The target is guanylate kinase from Actinomycetes: MDAAVILYGPPASGKDTITDAMIAANPAFQLFRRLKVGTGRTATYRMTTFDHVAALENSGDVIWSNSRYDATYAVDRPELNRMVNADQIPVLHLGQVEAIEAVLAAMPHLRWTTVELWCPRDIAEQRIRARTTGDTDARLAAWDATVAIPQGMADLRIDTSAHSPAESAQQILHVVESSCHST

The starting design is a 71-residue minibinder: SENLKRVLREQGIRYYRKKGVEVTPELLADMKDFLEDLVGNMDFGDEAEDILSPEGMAREFDAFLAHVRAQ

Modelled complex:
Amino acid sequence: MDAAVILYGPPASGKDTITDAMIAANPAFQLFRRLKVGTGRTATYRMTTFDHVAALENSGDVIWSNSRYDATYAVDRPELNRMVNADQIPVLHLGQVEAIEAVLAAMPHLRWTTVELWCPRDIAEQRIRARTTGDTDARLAAWDATVAIPQGMADLRIDTSAHSPAESAQQILHVVESSCHST
Amino acid sequence: SENLKRVLREQGIRYYRKKGVEVTPELLADMKDFLEDLVGNMDFGDEAEDILSPEGMAREFDAFLAHVRAQ
Repeated sequence: MDAAVILYGPPASGKDTITDAMIAANPAFQLFRRLKVGTGRTATYRMTTFDHVAALENSGDVIWSNSRYDATYAVDRPELNRMVNADQIPVLHLGQVEAIEAVLAAMPHLRWTTVELWCPRDIAEQRIRARTTGDTDARLAAWDATVAIPQGMADLRIDTSAHSPAESAQQILHVVESSCHST
Repeated sequence: SENLKRVLREQGIRYYRKKGVEVTPELLADMKDFLEDLVGNMDFGDEAEDILSPEGMAREFDAFLAHVRAQ
């Protein structure tokens, strides 16, 4: 079965904990790690070079990218294909509506489930403040700036303040499994 | 959003002053354009978690300053 999942939501919406719960429930689910060029965090990325990304761009294999002075982040077709061919279900963390559109258009043969994660603002603030890292104002402003997903784009919308990560994962798995039974 | 750009602008000013960098009207004007591009192209998924950390924003402000000084 060739399925894939998009988790869409602002900072502090629970994407990582829900992904961990999904993998615990069914290890076929695996986090899609973007290509990254540049310095900074590496643990959730596949580190590479500008030349490699340029070659992928030239062959039409960069589905979506964002660039900064010090970094480029890319969603690439070869890794999605590798995961699917390995009988994995890729889980993509996205926070741009245009990125969702690009991924769906590039891989239309996959059975995509798009999940919008959200929580009440007061809960998001509580989660962000609990980190005590000195970036509370920026994270709250980013939460406020995250564009709501257009009506009809999400297959499932989860209030992460009302459901445990395990309950949220079960809802997602049910939707993914139910799409296999459509006639 | 305007609020995220305002927060990051204030953070950038504090960052540069701590480093002994003179915050001139020219630097502020260039920083406005930089923050418009940064926020306008930000993926609020995992990229925002990397970028908006204190370490992430220090890297962005250092890279921006290096770019401006190379002109």

The binder's third helix lies among the target's basic residues R34, K36, R41, R68, R131 and R139, with Y73 alongside. Helix 1 rests on the target helix spanning D137 to A145, while helices 2 and 4 meet target Y69. All structures and changes in binding described here are computer predictions, not laboratory measurements. Each variant is built on and compared with the best design so far, called the reference.

We begin with E49D in helix 3, shortening a glutamate that forms salt bridges with target R131 and R139 and a backbone hydrogen bond to R41. The replacement is predicted to be neutral, so the starting design remains the reference. Aspartate engages only R139, which suggests that reaching R131 is dispensable.

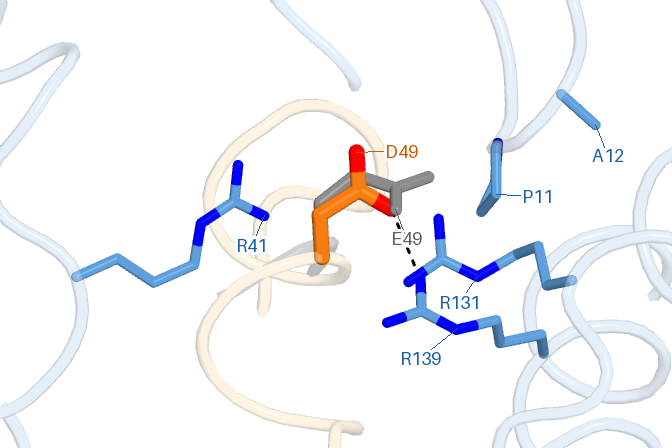
E49D, with the old side chain in gray, the new one in orange, and target residues including R41, R131 and R139 in blue. Here and below, any dashes link polar atoms that lie close in one sampled model; the text follows the consensus of the predictions, so the two can differ.

The next variant combines L4V, M42T and G45Y. Binder L4 covers target A138, A141 and A142, M42 grazes R68 and Q96, and G45 lies lightly against K15, L94 and G95. It ranks worse. Valine retains only A141, threonine makes little contact, and tyrosine presses against target P10, P11, G95 and T146 as binder F44 loses contacts. Reduced packing or crowding could be responsible.

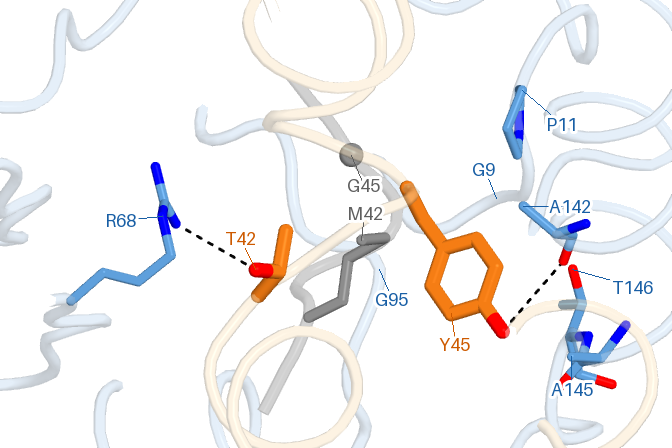
G45Y and M42T near target P11, R68, G95 and T146.

Now consider F44Y with E47D. Binder F44 rests on target A142, A145 and T146 and shares a backbone hydrogen bond with G95; E47 pairs with R34 and R68 and contacts N66 and Y73. Predicted binding is about the same. Tyrosine preserves the packing without the backbone bond, and aspartate keeps R34 and Y73 while hydrogen-bonding to target Y45. New salt bridges elsewhere may offset the losses.

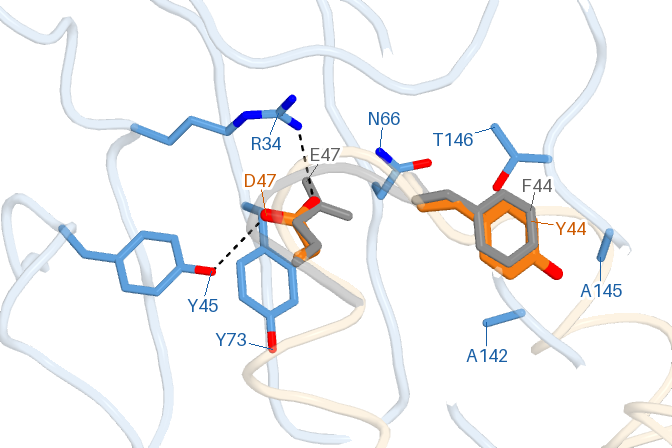
F44Y and E47D with target R34, Y45, Y73 and A142.

D43N removes the charge from a binder loop residue that pairs with target R34 and lies against L94, G95 and Q96. This variant is predicted to bind more weakly. Asparagine keeps a hydrogen bond to the G95 backbone but loses the salt bridge and some packing. Because the side chains are similar in size, charge is the likely explanation.

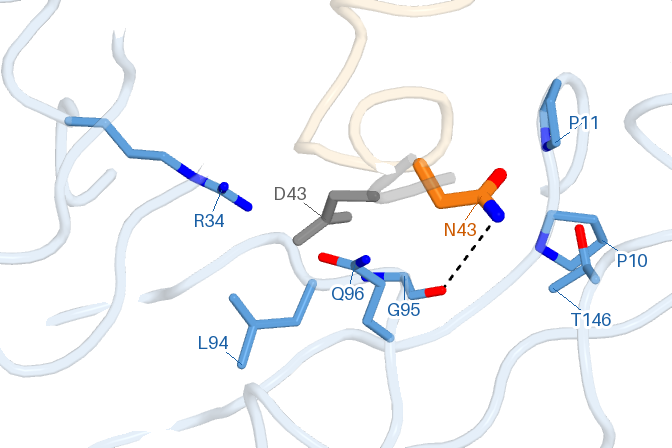
D43N beside target R34, L94, G95 and Q96.

S1Y, L38I and L52W come together. Binder S1 touches target A145, L38 meets R68, and L52 skims D135, A138 and A142. The result is a far poorer predicted binder that cannot be placed reliably on the target. Tryptophan may be too bulky here, but there are no dependable contacts to single out a cause.

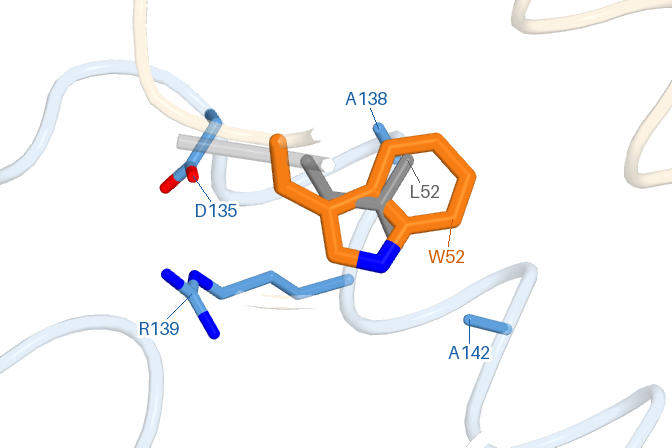
L52W near target D135, A138, R139 and A142.

P54E replaces a helix 4 proline lying against target D135. The ranking hardly moves. Glutamate only brushes T133 and D135, so the proline's packing probably contributes little.

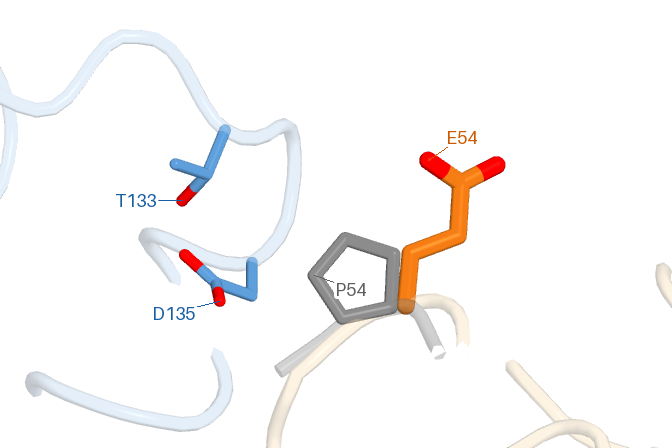
P54E beside target T133 and D135.

M42G removes a helix 2 side chain in marginal contact with target R68 and Q96. It is predicted to be neutral. Binder G45 gains a backbone hydrogen bond to target K15, and binder D46 a salt bridge to R34. Binder F44 loses the same contacts as in the G45Y combination, suggesting that those losses alone do not explain that earlier result.

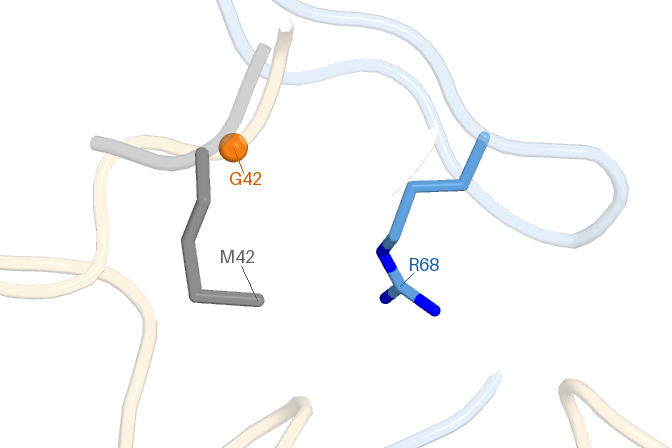
M42G next to target R68.

D46E and E47L alter neighbors in helix 3. Binder D46 hydrogen-bonds to target H93 but sits near the like charge of D16, while E47 bridges to R34 and R68. The pair is predicted to be beneficial, and both replacements enter the reference. E46 now lies against R34, and L47 nestles among target Y45, N66 and Y73. Relief of repulsion, a nonpolar side chain among aromatic rings, or both may outweigh the lost salt bridges.

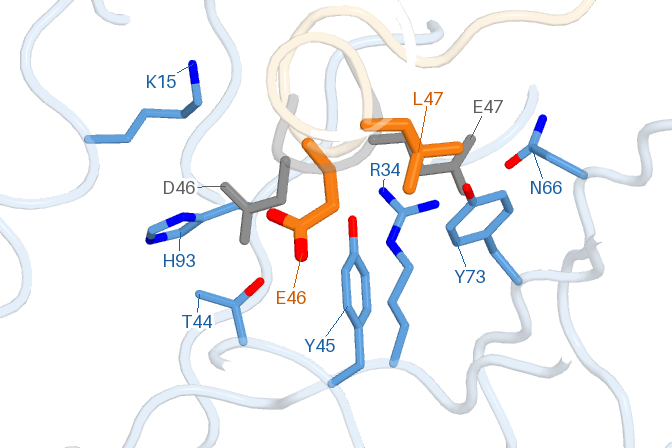
D46E and E47L among target R34, Y45, N66, Y73 and H93.

V7R puts a positive charge in helix 1, where valine contacts target D137 and A138. The variant ranks level with the reference and is not kept. Arginine forms a salt bridge with D137 but gives up A138, apparently an even trade.

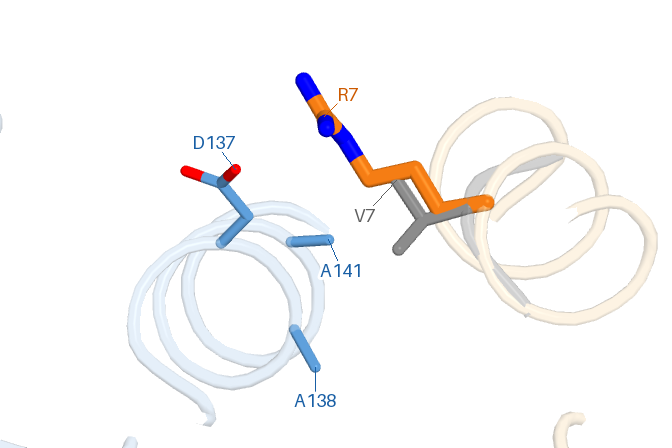
V7R facing target D137, A138 and A141.

Next come V7F, F34I and D50Q. Binder V7 lies on target D137 and A138, and F34 on Y69. D50, in helix 3, pairs with target K36 and hydrogen-bonds to Y73 and the R41 backbone. The combination is predicted to be strongly deleterious. No trustworthy bound arrangement emerges, so contacts cannot tell us which replacement matters.

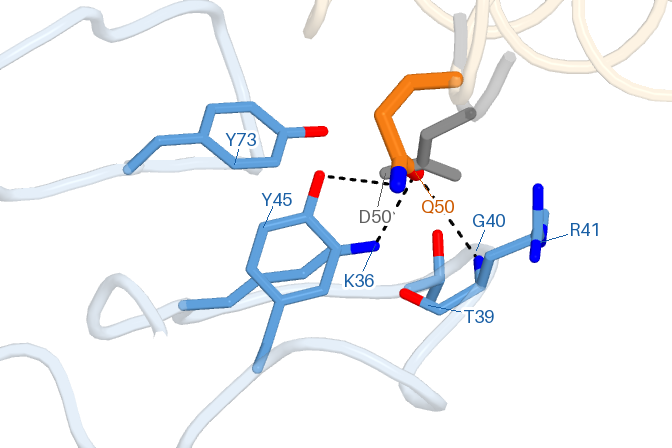
D50Q with target K36, R41, Y45 and Y73.

D50V alone changes that same partner of target K36, R41 and Y73. It ranks far worse. Valine makes only glancing contact with target R41 and Y45 and offers neither charge nor side-chain hydrogen bonds. The aspartate's polar network therefore appears central, and disturbing it may also have hurt the preceding variant.

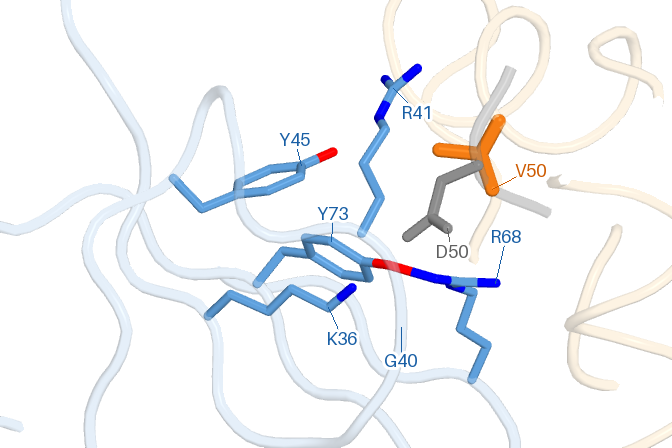
D50V amid target K36, R41, Y45 and Y73.

Take L4V, L47I and E49L together. Binder L4 covers the target's alanine patch, L47 meets Y45, N66 and Y73, and E49 now pairs with R41, R131 and R139. Weaker binding is predicted. Valine again reaches only A141, isoleucine exchanges Y45 for R34, and leucine forfeits the salt bridges. Any of these could contribute; L4V is common to two poorer variants but is isolated in neither.

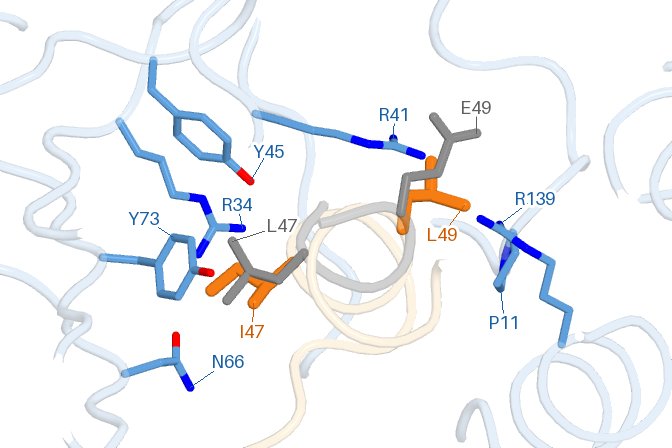
L47I and E49L near target R34, R41, Y45, Y73 and R139.

Another variant carries F34D, F44Y and E49V. In the reference, F34 contacts target Y69, F44 contacts A142, and E49 engages the arginines. The net effect is predicted to be neutral, and the reference stands. D34 pairs with target R68 and hydrogen-bonds to Y69, Y44 extends to A145 and T146, and V49 leans on R139. The salt bridges of E49 thus seem either modest in value or replaceable by gains elsewhere.

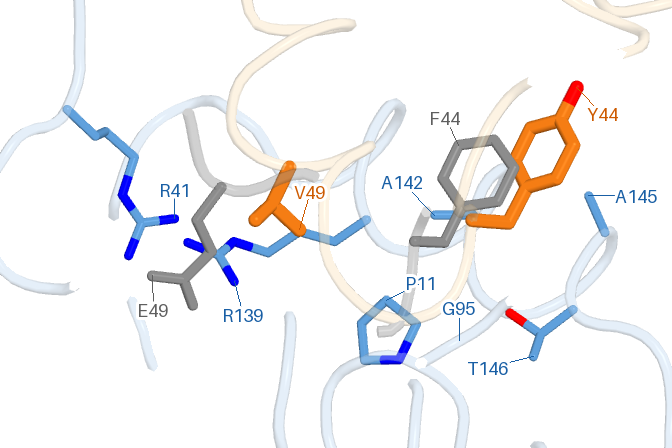
F44Y and E49V with target R41, R139, A142 and T146.

S1P changes the binder's first residue, now only just in reach of target A145. The ranking is essentially unchanged, and serine stays. Proline sits more snugly on A145, but this terminal contact seems to count for little.

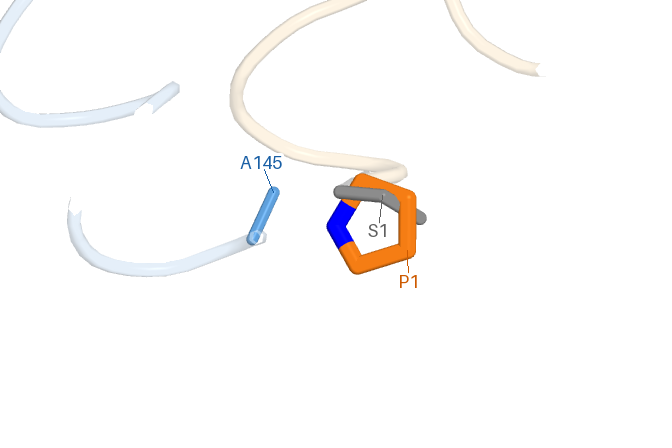
S1P beside target A145.

A48D adds a carboxylate to helix 3, where alanine rests against target P11. The variant is predicted to bind more tightly and becomes the reference. Aspartate keeps the P11 contact and adds a salt bridge with target R139. That pairing probably explains the gain, which comes even though binder E49 now approaches the like charge of target D16.

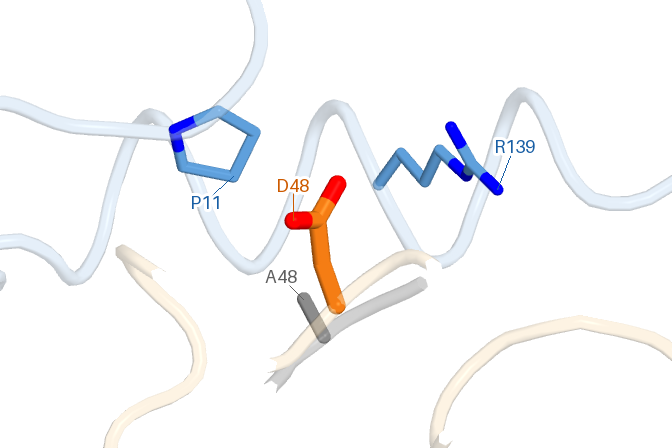
A48D with target P11 and R139.

Q11K, F44L and S53T all affect lightly engaged binder residues: Q11 near target A138, F44 now near P11 and A142, and S53 near D135. This is a better predicted binder, and all three are kept. K11, in helix 1, forms a salt bridge with target D137, while L44 and T53 remain marginal. The bridge is a plausible contributor, but it is not isolated, and V7R reached the same aspartate without benefit.

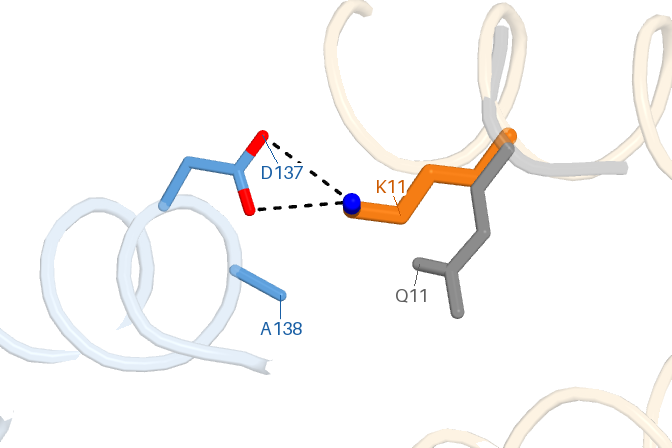
Q11K facing target D137 and A138.

The best design overall carries Q11K, F44L, D46E, E47L, A48D and S53T, and it ranks far better than the start, with a confidently predicted interface: SENLKRVLREKGIRYYRKKGVEVTPELLADMKDFLEDLVGNMDLGELDEDILTPEGMAREFDAFLAHVRAQ

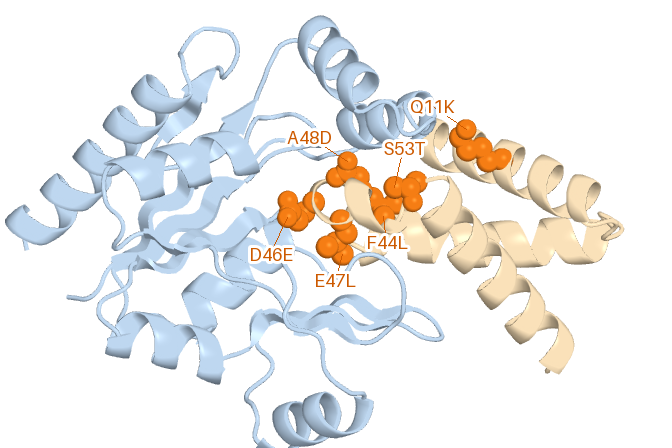
The final complex, with the target in pale blue, the binder in pale orange, and side chains that differ from the start as orange spheres.

For this target, the predictions favor an acidic loop and third helix whose carboxylates meet specific basic partners. The clearest evidence, from single replacements, supports aspartate at binder position 50 for target K36, Y73 and the R41 backbone, at 43 for R34, and at 48 for R139. Position 49 is more tolerant. Evidence from combinations favors leucine at 47 against target Y45 and Y73 together with glutamate at 46, and lysine at 11 near D137 together with binder L44 and T53. Around this core, the best design keeps L4 on the target's alanine patch and F34, F64 and H67 around target Y69.

The predictions argue against losing the charge at binder position 43 or, above all, at 50. Less certainly, since these changes appear only in combinations, they also disfavor shortening L4 and placing large aromatic side chains at 45 or 52.